Nanobody variants against a bacterial DUF1153 domain-containing protein

The target was a bacterial DUF1153 domain-containing protein.

Target sequence: METKEFQRWTARRKVELLLQLIRGERKLVDVCREHDLKQSEVEGWMDTFVKGGERSLKARAEDEQAAHEAEVRELRAKIGELVLELDARKKLAALSGKPETAF

Starting nanobody: QVQLVETGGGLVQPGGSLRLSCTASGFKFRYYNLNWVRQAPGKGLEWLSGIDGLTGITSYADSVKGRFTISRDNAKNTLYLQMNSLQPDDTAVYFCARVFTFIPTRDLNYFDYWGQGTQVTVSS

Modelled complex:
């Protein structure tokens, strides 16, 4: 008689089991009996798997959005640098009476 | 505890309609394929219809296609069967049953929990 706490259920092993159930290749009651699992544990694994997959697919779209936002932020920073440079040149020109951009 | 409770059965005249309900508790309803199965007097179990919890995909036995409509409400943990154009040979005990899968299955041996059933009688 072994407890489930002494057998390691890796993520890959859980996914393999869940996919068998999803495809209708195994019965939940048989899997639970064979592996000494509660049905609620397998339900929890399925819940985690489905929600995790949905989150991962959303995160890829959010990663692309974050990359776009980072590009926009970088462009805004560059514009800000150019504005500061133009302001500095205006101040130099006002002090010397010359509009040149010699930095 | 897992429970499936059928209601809505009764006596109807030929050509009539009934709506059966199956209220579920004790499990994560949305991850189960739900099914209606019936047993006419003196006969075996006959699978009628199934509906998936995530996709909502439905399937029907040829004997009831076009007359019966399966639906579910995951927020209420309830499965429905709208039965129209009922005939005397639709007289049976109607069961709801679950299976933990996302693929339609008609194999009754995969159904791990069944309700107690509700009687539908169509008078001749």
């Amino acid at each position: 008689m072994e407890t489930k706490e002494f057998q390691r259920w890796t993520a890959r092993r859980k996914v393999e089991l869940l996919l068998q159930l999803i495809r209708g290749e195994r019965k939940l009651v048989d899997v639970c009996r064979e592996h000494d699992l509660k049905q609620s544990e397998v339900e929890g694994w399925m819940d985690t798997f489905v929600k995790g997959g949905e989150r991962s697919l959303k995160a890829r779209a959010e990663d692309e959005q974050a990359a776009h936002e980072a590009e926009v932020r970088e462009l805004r920073a560059k514009i800000g640098e150019l504005v500061l440079e133009l302001d500095a040149r205006k101040k130099l020109a006002a002090l010397s009476g010359k509009p040149e951009t010699a930095f | 505890q897992v429970q499936l409770v059928e209601t809505g059965g009764g006596l109807v005249q030929p050509g009539g309609s009934l709506r059966l309900s199956c209220t579920a508790s004790g499990f994560k309803f949305r991850y189960y394929n739900l099914n209606w199965v019936r047993q006419a007097p003196g006969k075996g179990l006959e699978w009628l219809s199934g509906i998936d919890g995530l996709t909502g995909i439905t399937s029907y036995a040829d004997s009831v296609k076009g007359r019966f409509t399966i639906s579910r409400d995951n927020a209420k943990n309830t499965l429905y069967l709208q039965m129209n154009s009922l005939q005397p040979d639709d007289t049976a005990v109607y069961f709801c049953a679950r299976v933990f899968t996302f693929i339609p299955t008609r194999d009754l041996n995969y159904f791990d929990y069944w309700g107690q059933g509700t009687q539908v009688t169509v008078s001749s």

Every structure here was predicted, and every verdict on binding was computed from those models rather than measured.

1. The first candidate put aspartate in place of Tyr32 in the binder's CDR1, and it underperformed the reference, at this point the starting design, in silico. The tyrosine had rested against target Leu28 and Glu43 and hydrogen-bonded to the latter. The variant could not be placed reliably, plausibly because aspartate removed the ring and brought a negative charge toward a glutamate.

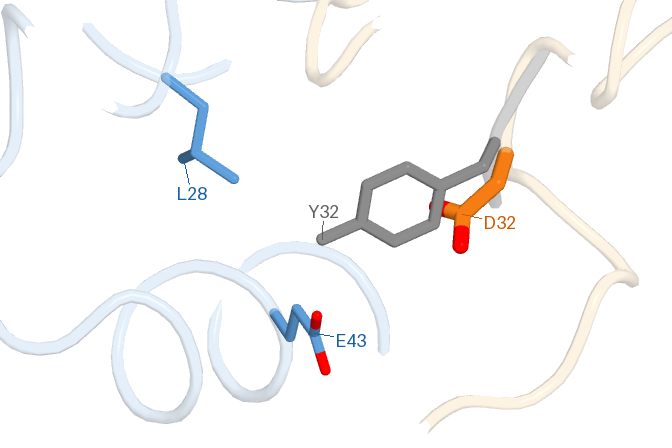
Aspartate in place of Tyr32, overlaid on the reference pose, with the old side chain gray, the new one orange, and target Leu28 and Glu43 blue. Only one of the repeated predictions is pictured each time, with dashes for its possible hydrogen bonds; the discussion ignores those that don't recur across predictions.

2. With methionine in place of Arg30 in CDR1, the candidate ran about level with the reference in silico. Arginine had only grazed target Val50 and Glu54. Methionine made no lasting contact, although binder Leu54 settled against target Val50. Little seemed to depend on this side chain, and arginine stayed.

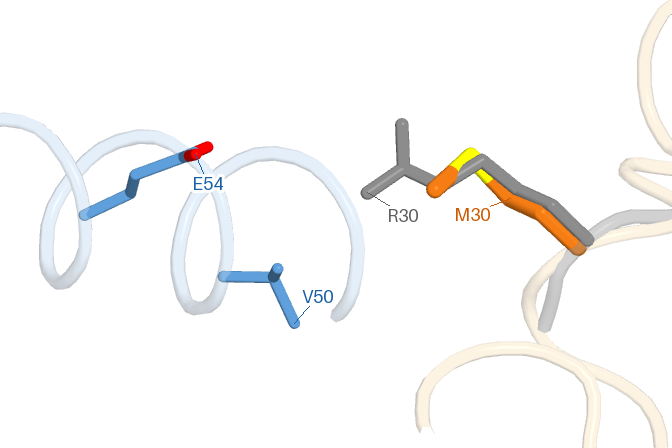
Methionine in place of Arg30, with target Val50 and Glu54.

3. Glycine in place of Asp112 in CDR3 underperformed in silico. The aspartate had made only glancing contact with target Leu28 and Gln39, which hardly explained why the variant lacked a dependable binding mode. Glycine's flexibility may have loosened the base of the loop.

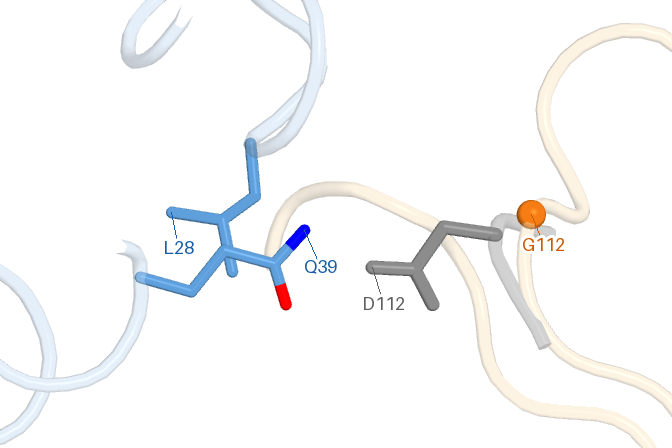
Glycine in place of Asp112, overlaid on the reference pose beside target Leu28 and Gln39.

4. Next came tyrosine in place of Ile103 in CDR3, which underperformed the reference in silico. Isoleucine had leaned on target Arg23, a residue whose long side chain offers nonpolar surface as well as charge. With tyrosine the docking became uncertain, suggesting that an aromatic ring fitted poorly there.

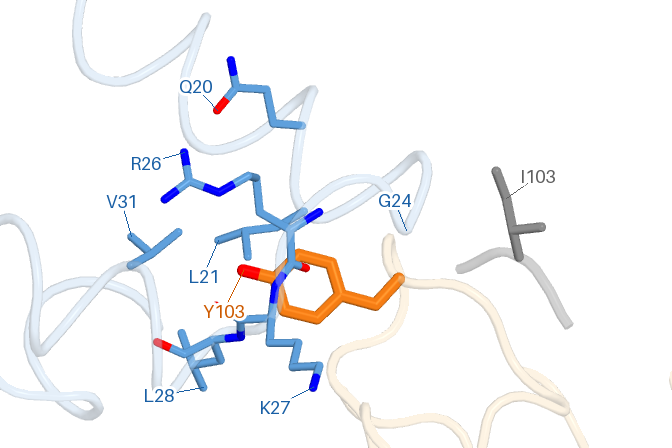
Tyrosine in place of Ile103, overlaid on the reference pose, with target residues including Leu21, Gly24 and Lys27.

5. A candidate carrying methionine in place of Tyr31 in CDR1 underperformed in silico. Tyrosine had covered target Met46, Asp47 and Val50 while hydrogen-bonding to Asp47, and no convincing complex emerged without it. Methionine is hydrophobic too, but probably could not replace the combination of a flat ring and a hydroxyl.

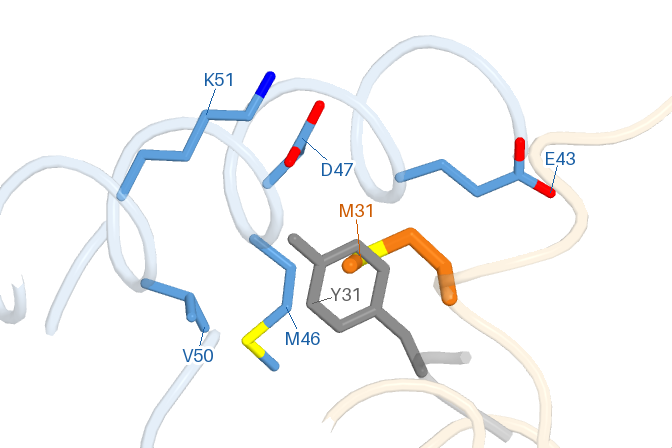
Methionine in place of Tyr31, with target residues including Met46, Asp47 and Val50.

6. Tryptophan in place of Ile103 in CDR3 underperformed in silico. Where isoleucine had fitted against target Arg23, the indole left the binder without a well-defined position. Together with the tyrosine result, this pointed to limited room for a bulky side chain.

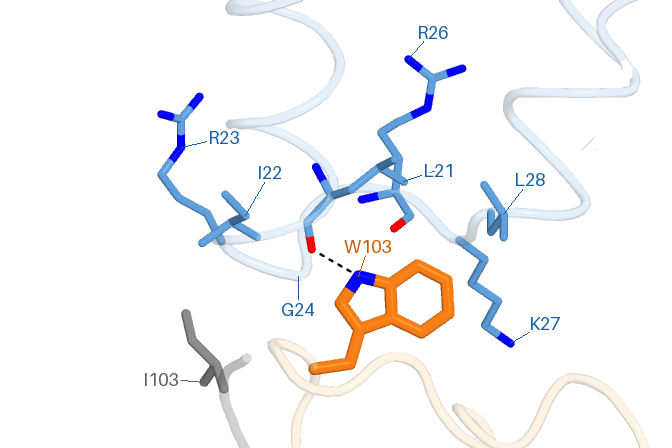
Tryptophan in place of Ile103, with target residues including Ile22, Arg23 and Gly24.

7. With arginine in place of Tyr110 in CDR3, the candidate outperformed the starting design in silico and became the reference. Tyrosine had lain against target Lys27. Arginine instead touched target Gly24 and hydrogen-bonded to the backbone of Gly24 and Arg26, while binder Asp112 gained contact with target Val29. A long side chain tipped with hydrogen-bond donors suits the exposed carbonyls of a loop, which likely explained the gain.

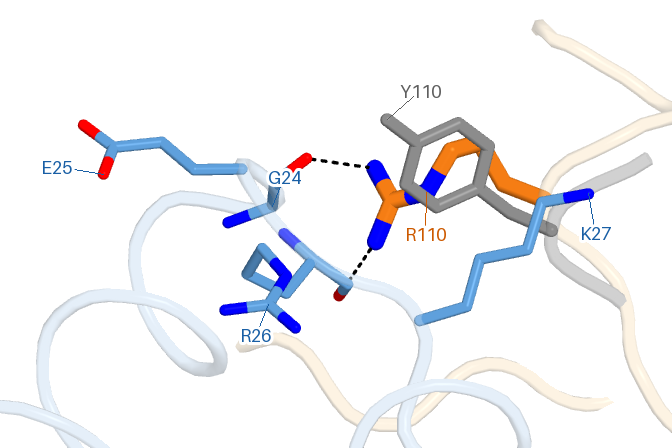
Arginine in place of Tyr110, with target Gly24, Glu25, Arg26 and Lys27.

8. Tyrosine in place of Phe27 in CDR1 underperformed the new reference in silico. Both rings merely brushed target Glu43, so the contacts did not explain the loss. This position often helps support CDR1 in nanobodies, and the added hydroxyl may have disturbed that role.

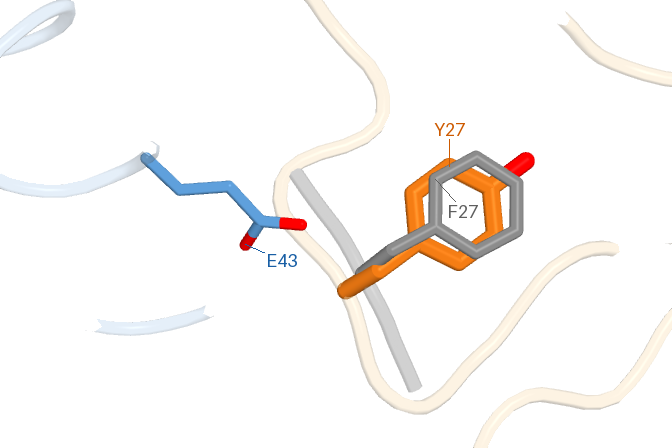
Tyrosine in place of Phe27, with target Glu43.

9. The candidate with tyrosine in place of Phe102 in CDR3 underperformed in silico. Phenylalanine had nestled against target Ile22 and Met46, and its backbone had hydrogen-bonded to that of Ile22. The variant gave no trustworthy arrangement, perhaps because a hydroxyl was costly to bury on this nonpolar patch.

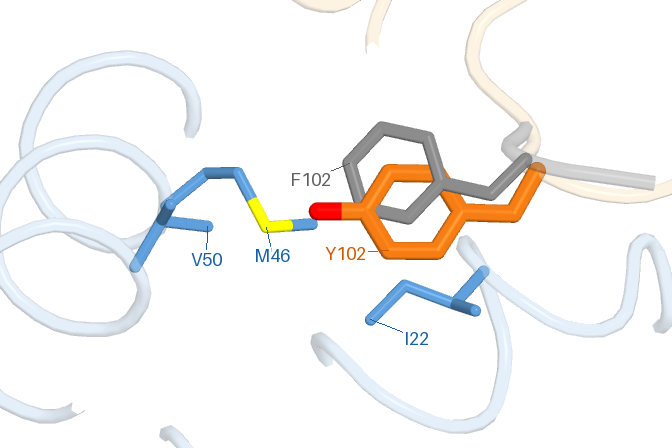
Tyrosine in place of Phe102, overlaid on the reference pose beside target Ile22, Met46 and Val50.

10. Proline in place of Tyr31 in CDR1 underperformed by a wide margin in silico. The tyrosine's contacts with target Met46, Asp47 and Val50 gave way to an unresolved interface. Like methionine, proline lacks the aromatic ring and hydroxyl, but it also constrains the backbone, which could account for the steeper fall.

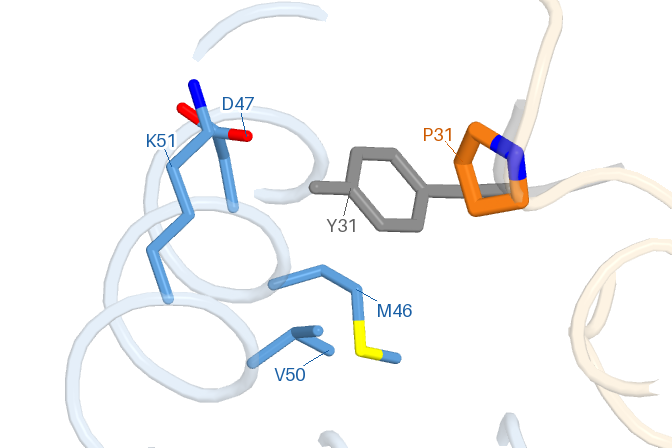
Proline in place of Tyr31, overlaid on the reference pose beside target Met46, Asp47, Val50 and Lys51.

11. When serine stood in place of Asp112 in CDR3, the candidate underperformed in silico. Aspartate touched target Val29 in this reference, whereas the serine variant had no reliable placement. Since glycine had also lost ground before that contact existed, the carboxylate may have mattered mainly for the loop's own shape.

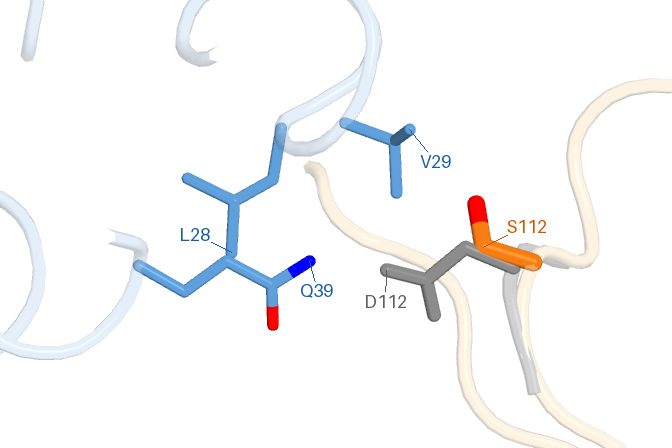
Serine in place of Asp112, overlaid on the reference pose beside target Leu28, Val29 and Gln39.

12. Valine in place of Tyr32 in CDR1 heavily underperformed the reference in silico. Tyrosine had reached target Leu28 and hydrogen-bonded to Glu43, and with valine the complex was poorly defined. Valine is uncharged, so repulsion could not explain both losses at this position. The missing ring and hydroxyl were the likelier common cause.

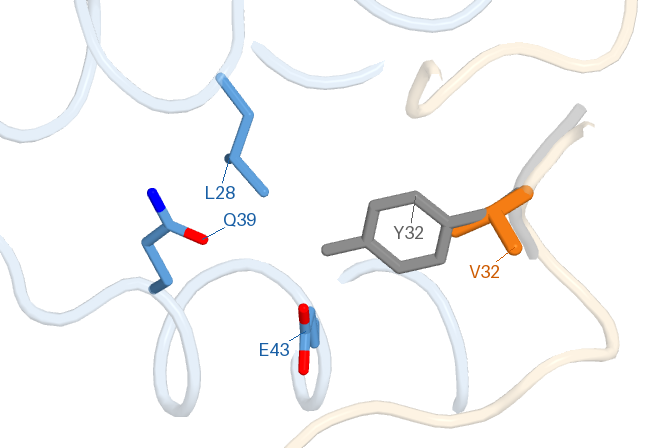
Valine in place of Tyr32, with target Leu28, Gln39 and Glu43.

13. With tryptophan in place of Phe100 in CDR3, the candidate underperformed badly in silico. Phenylalanine had sat among target Leu21, Leu28 and Met46, a hydrophobic cluster formed by helical residues. No credible fit was found for the variant, probably because the indole was too large for that space.

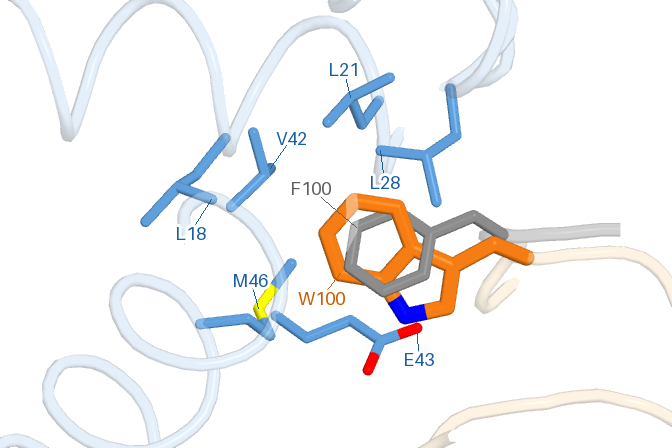
Tryptophan in place of Phe100, with target residues including Leu21, Leu28 and Met46.

14. Tyrosine in place of Phe100 in CDR3 also greatly underperformed in silico. A single added hydroxyl turned a defined fit against target Leu21, Leu28 and Met46 into an uncertain one. Both replacements were larger and more polar than phenylalanine, so the site appeared to be snug, strictly nonpolar, or both.

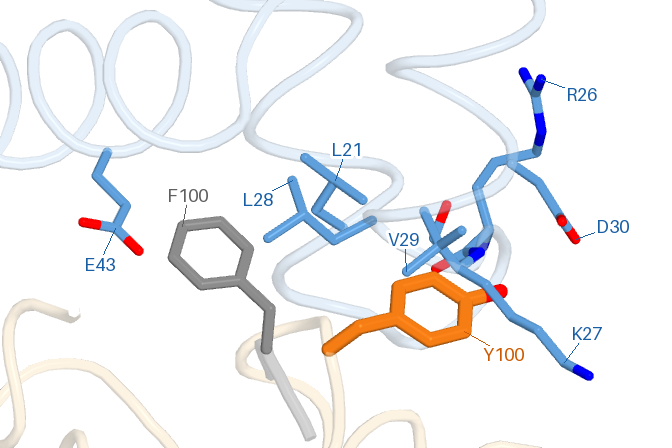
Tyrosine in place of Phe100, overlaid on the reference pose, with target residues including Leu21, Leu28 and Glu43.

15. A candidate bearing glutamine in place of Phe27 in CDR1 underperformed in silico. Phenylalanine had scarcely met target Glu43, yet the variant lost a clear binding orientation. Target contacts again offered little explanation, though both mutations here were consistent with a nonpolar ring supporting the loop from within.

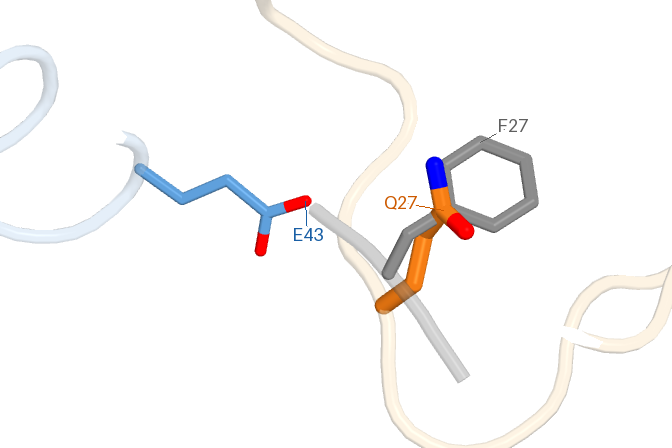
Glutamine in place of Phe27, with target Glu43.

16. Valine in place of Ile103 in CDR3 outperformed the reference in silico and was carried forward alongside Arg110. Valine kept the contact with target Arg23, while binder Asp112 lost its contact with target Val29. These changes did not explain the gain directly, but the results with tyrosine and tryptophan supported a preference for a compact side chain.

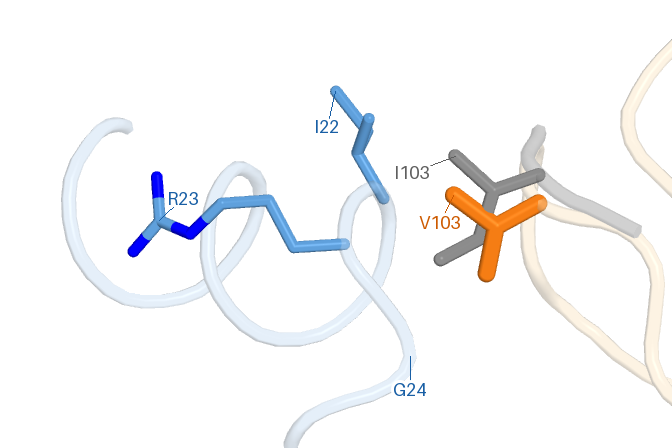
Valine in place of Ile103, with target Ile22, Arg23 and Gly24.

17. The candidate with threonine in place of Asp52 in CDR2 outperformed in silico and took over as the reference. Neither residue held a consistent contact with the target. The only new interaction put binder Arg30 near target Lys51, a pairing of positive charges unlikely to help. The benefit was therefore unexplained by contacts and may have come indirectly, through loop shape or overall charge.

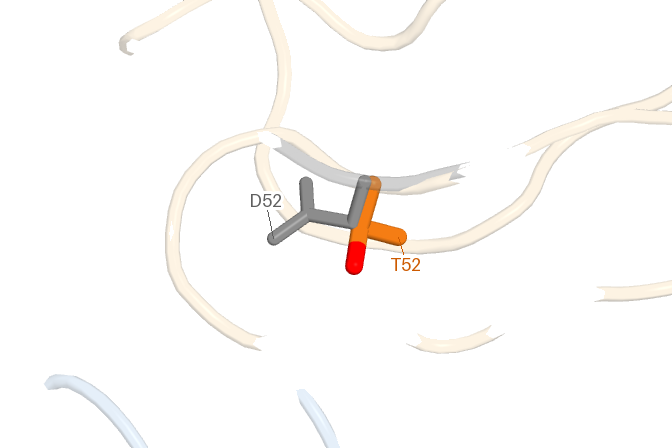
Threonine in place of Asp52, with the earlier binder overlaid on the new pose and no target residue near enough to draw.

18. Tryptophan in place of Pro104 in CDR3 sharply underperformed in silico. Proline had made no sustained contact with the target, yet the variant could not be docked with confidence. The proline may have held the neighbouring binder residues in position, or the indole may simply have been too bulky.

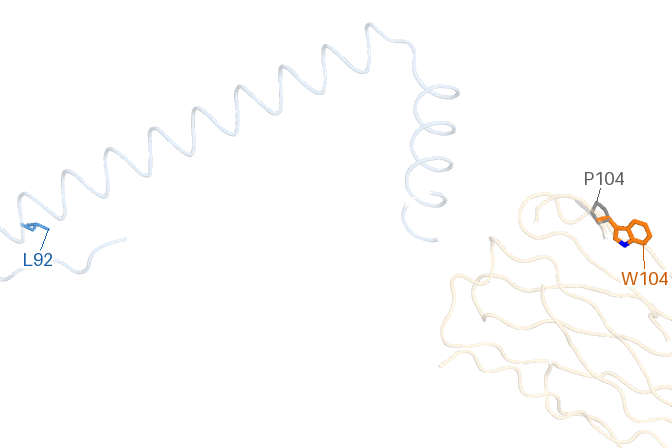
Tryptophan in place of Pro104, with target Leu92.

The best design overall was candidate 17, which combined arginine in place of Tyr110, valine in place of Ile103 and threonine in place of Asp52. It far outperformed the starting nanobody in silico, and its interface was predicted with moderate confidence.

Final nanobody: QVQLVETGGGLVQPGGSLRLSCTASGFKFRYYNLNWVRQAPGKGLEWLSGITGLTGITSYADSVKGRFTISRDNAKNTLYLQMNSLQPDDTAVYFCARVFTFVPTRDLNRFDYWGQGTQVTVSS

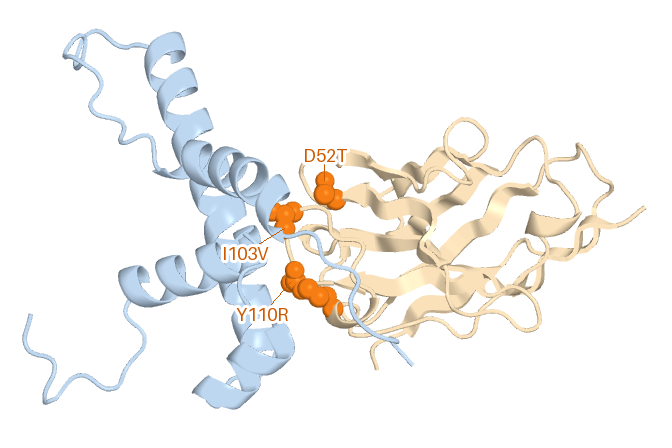
The final complex, with the target pale blue, the binder pale orange and the mutated side chains shown as orange spheres.

For this target, the predictions favored plain phenyl rings at binder positions 100 and 102, covering the hydrophobic surface formed by target Leu21, Ile22, Leu28 and Met46. Hydrogen bonds to the target's backbone bordered that patch: binder Thr101 reached Leu21, Ile22 and Gly24, and the main chain of binder Phe102 and Val103 paired with Ile22. Binder position 103 did best with a small branched side chain against target Arg23, and position 110 with arginine reaching the target backbone at Gly24.

In CDR1, the models preferred tyrosines at positions 31 and 32, which combined packing with hydrogen bonds to target Asp47 and Glu43, respectively. Binder Lys28 lay against those same acids, binder Arg98 bonded to target Gln39, and binder Leu54 touched target Val50, though none of these three was varied. Binder Arg30 ended in a salt bridge with target Glu54, but had earlier tolerated methionine.

Outside the main contacts, the predictions favored threonine at binder position 52 and keeping Phe27, Pro104 and Asp112, possibly for loop shape. The changes to avoid, for the sake of predicted binding, were hydroxyls on the two central phenyl rings, larger aromatics at positions 100, 103 or 104, and the loss of either Tyr31 or Tyr32 from the binder.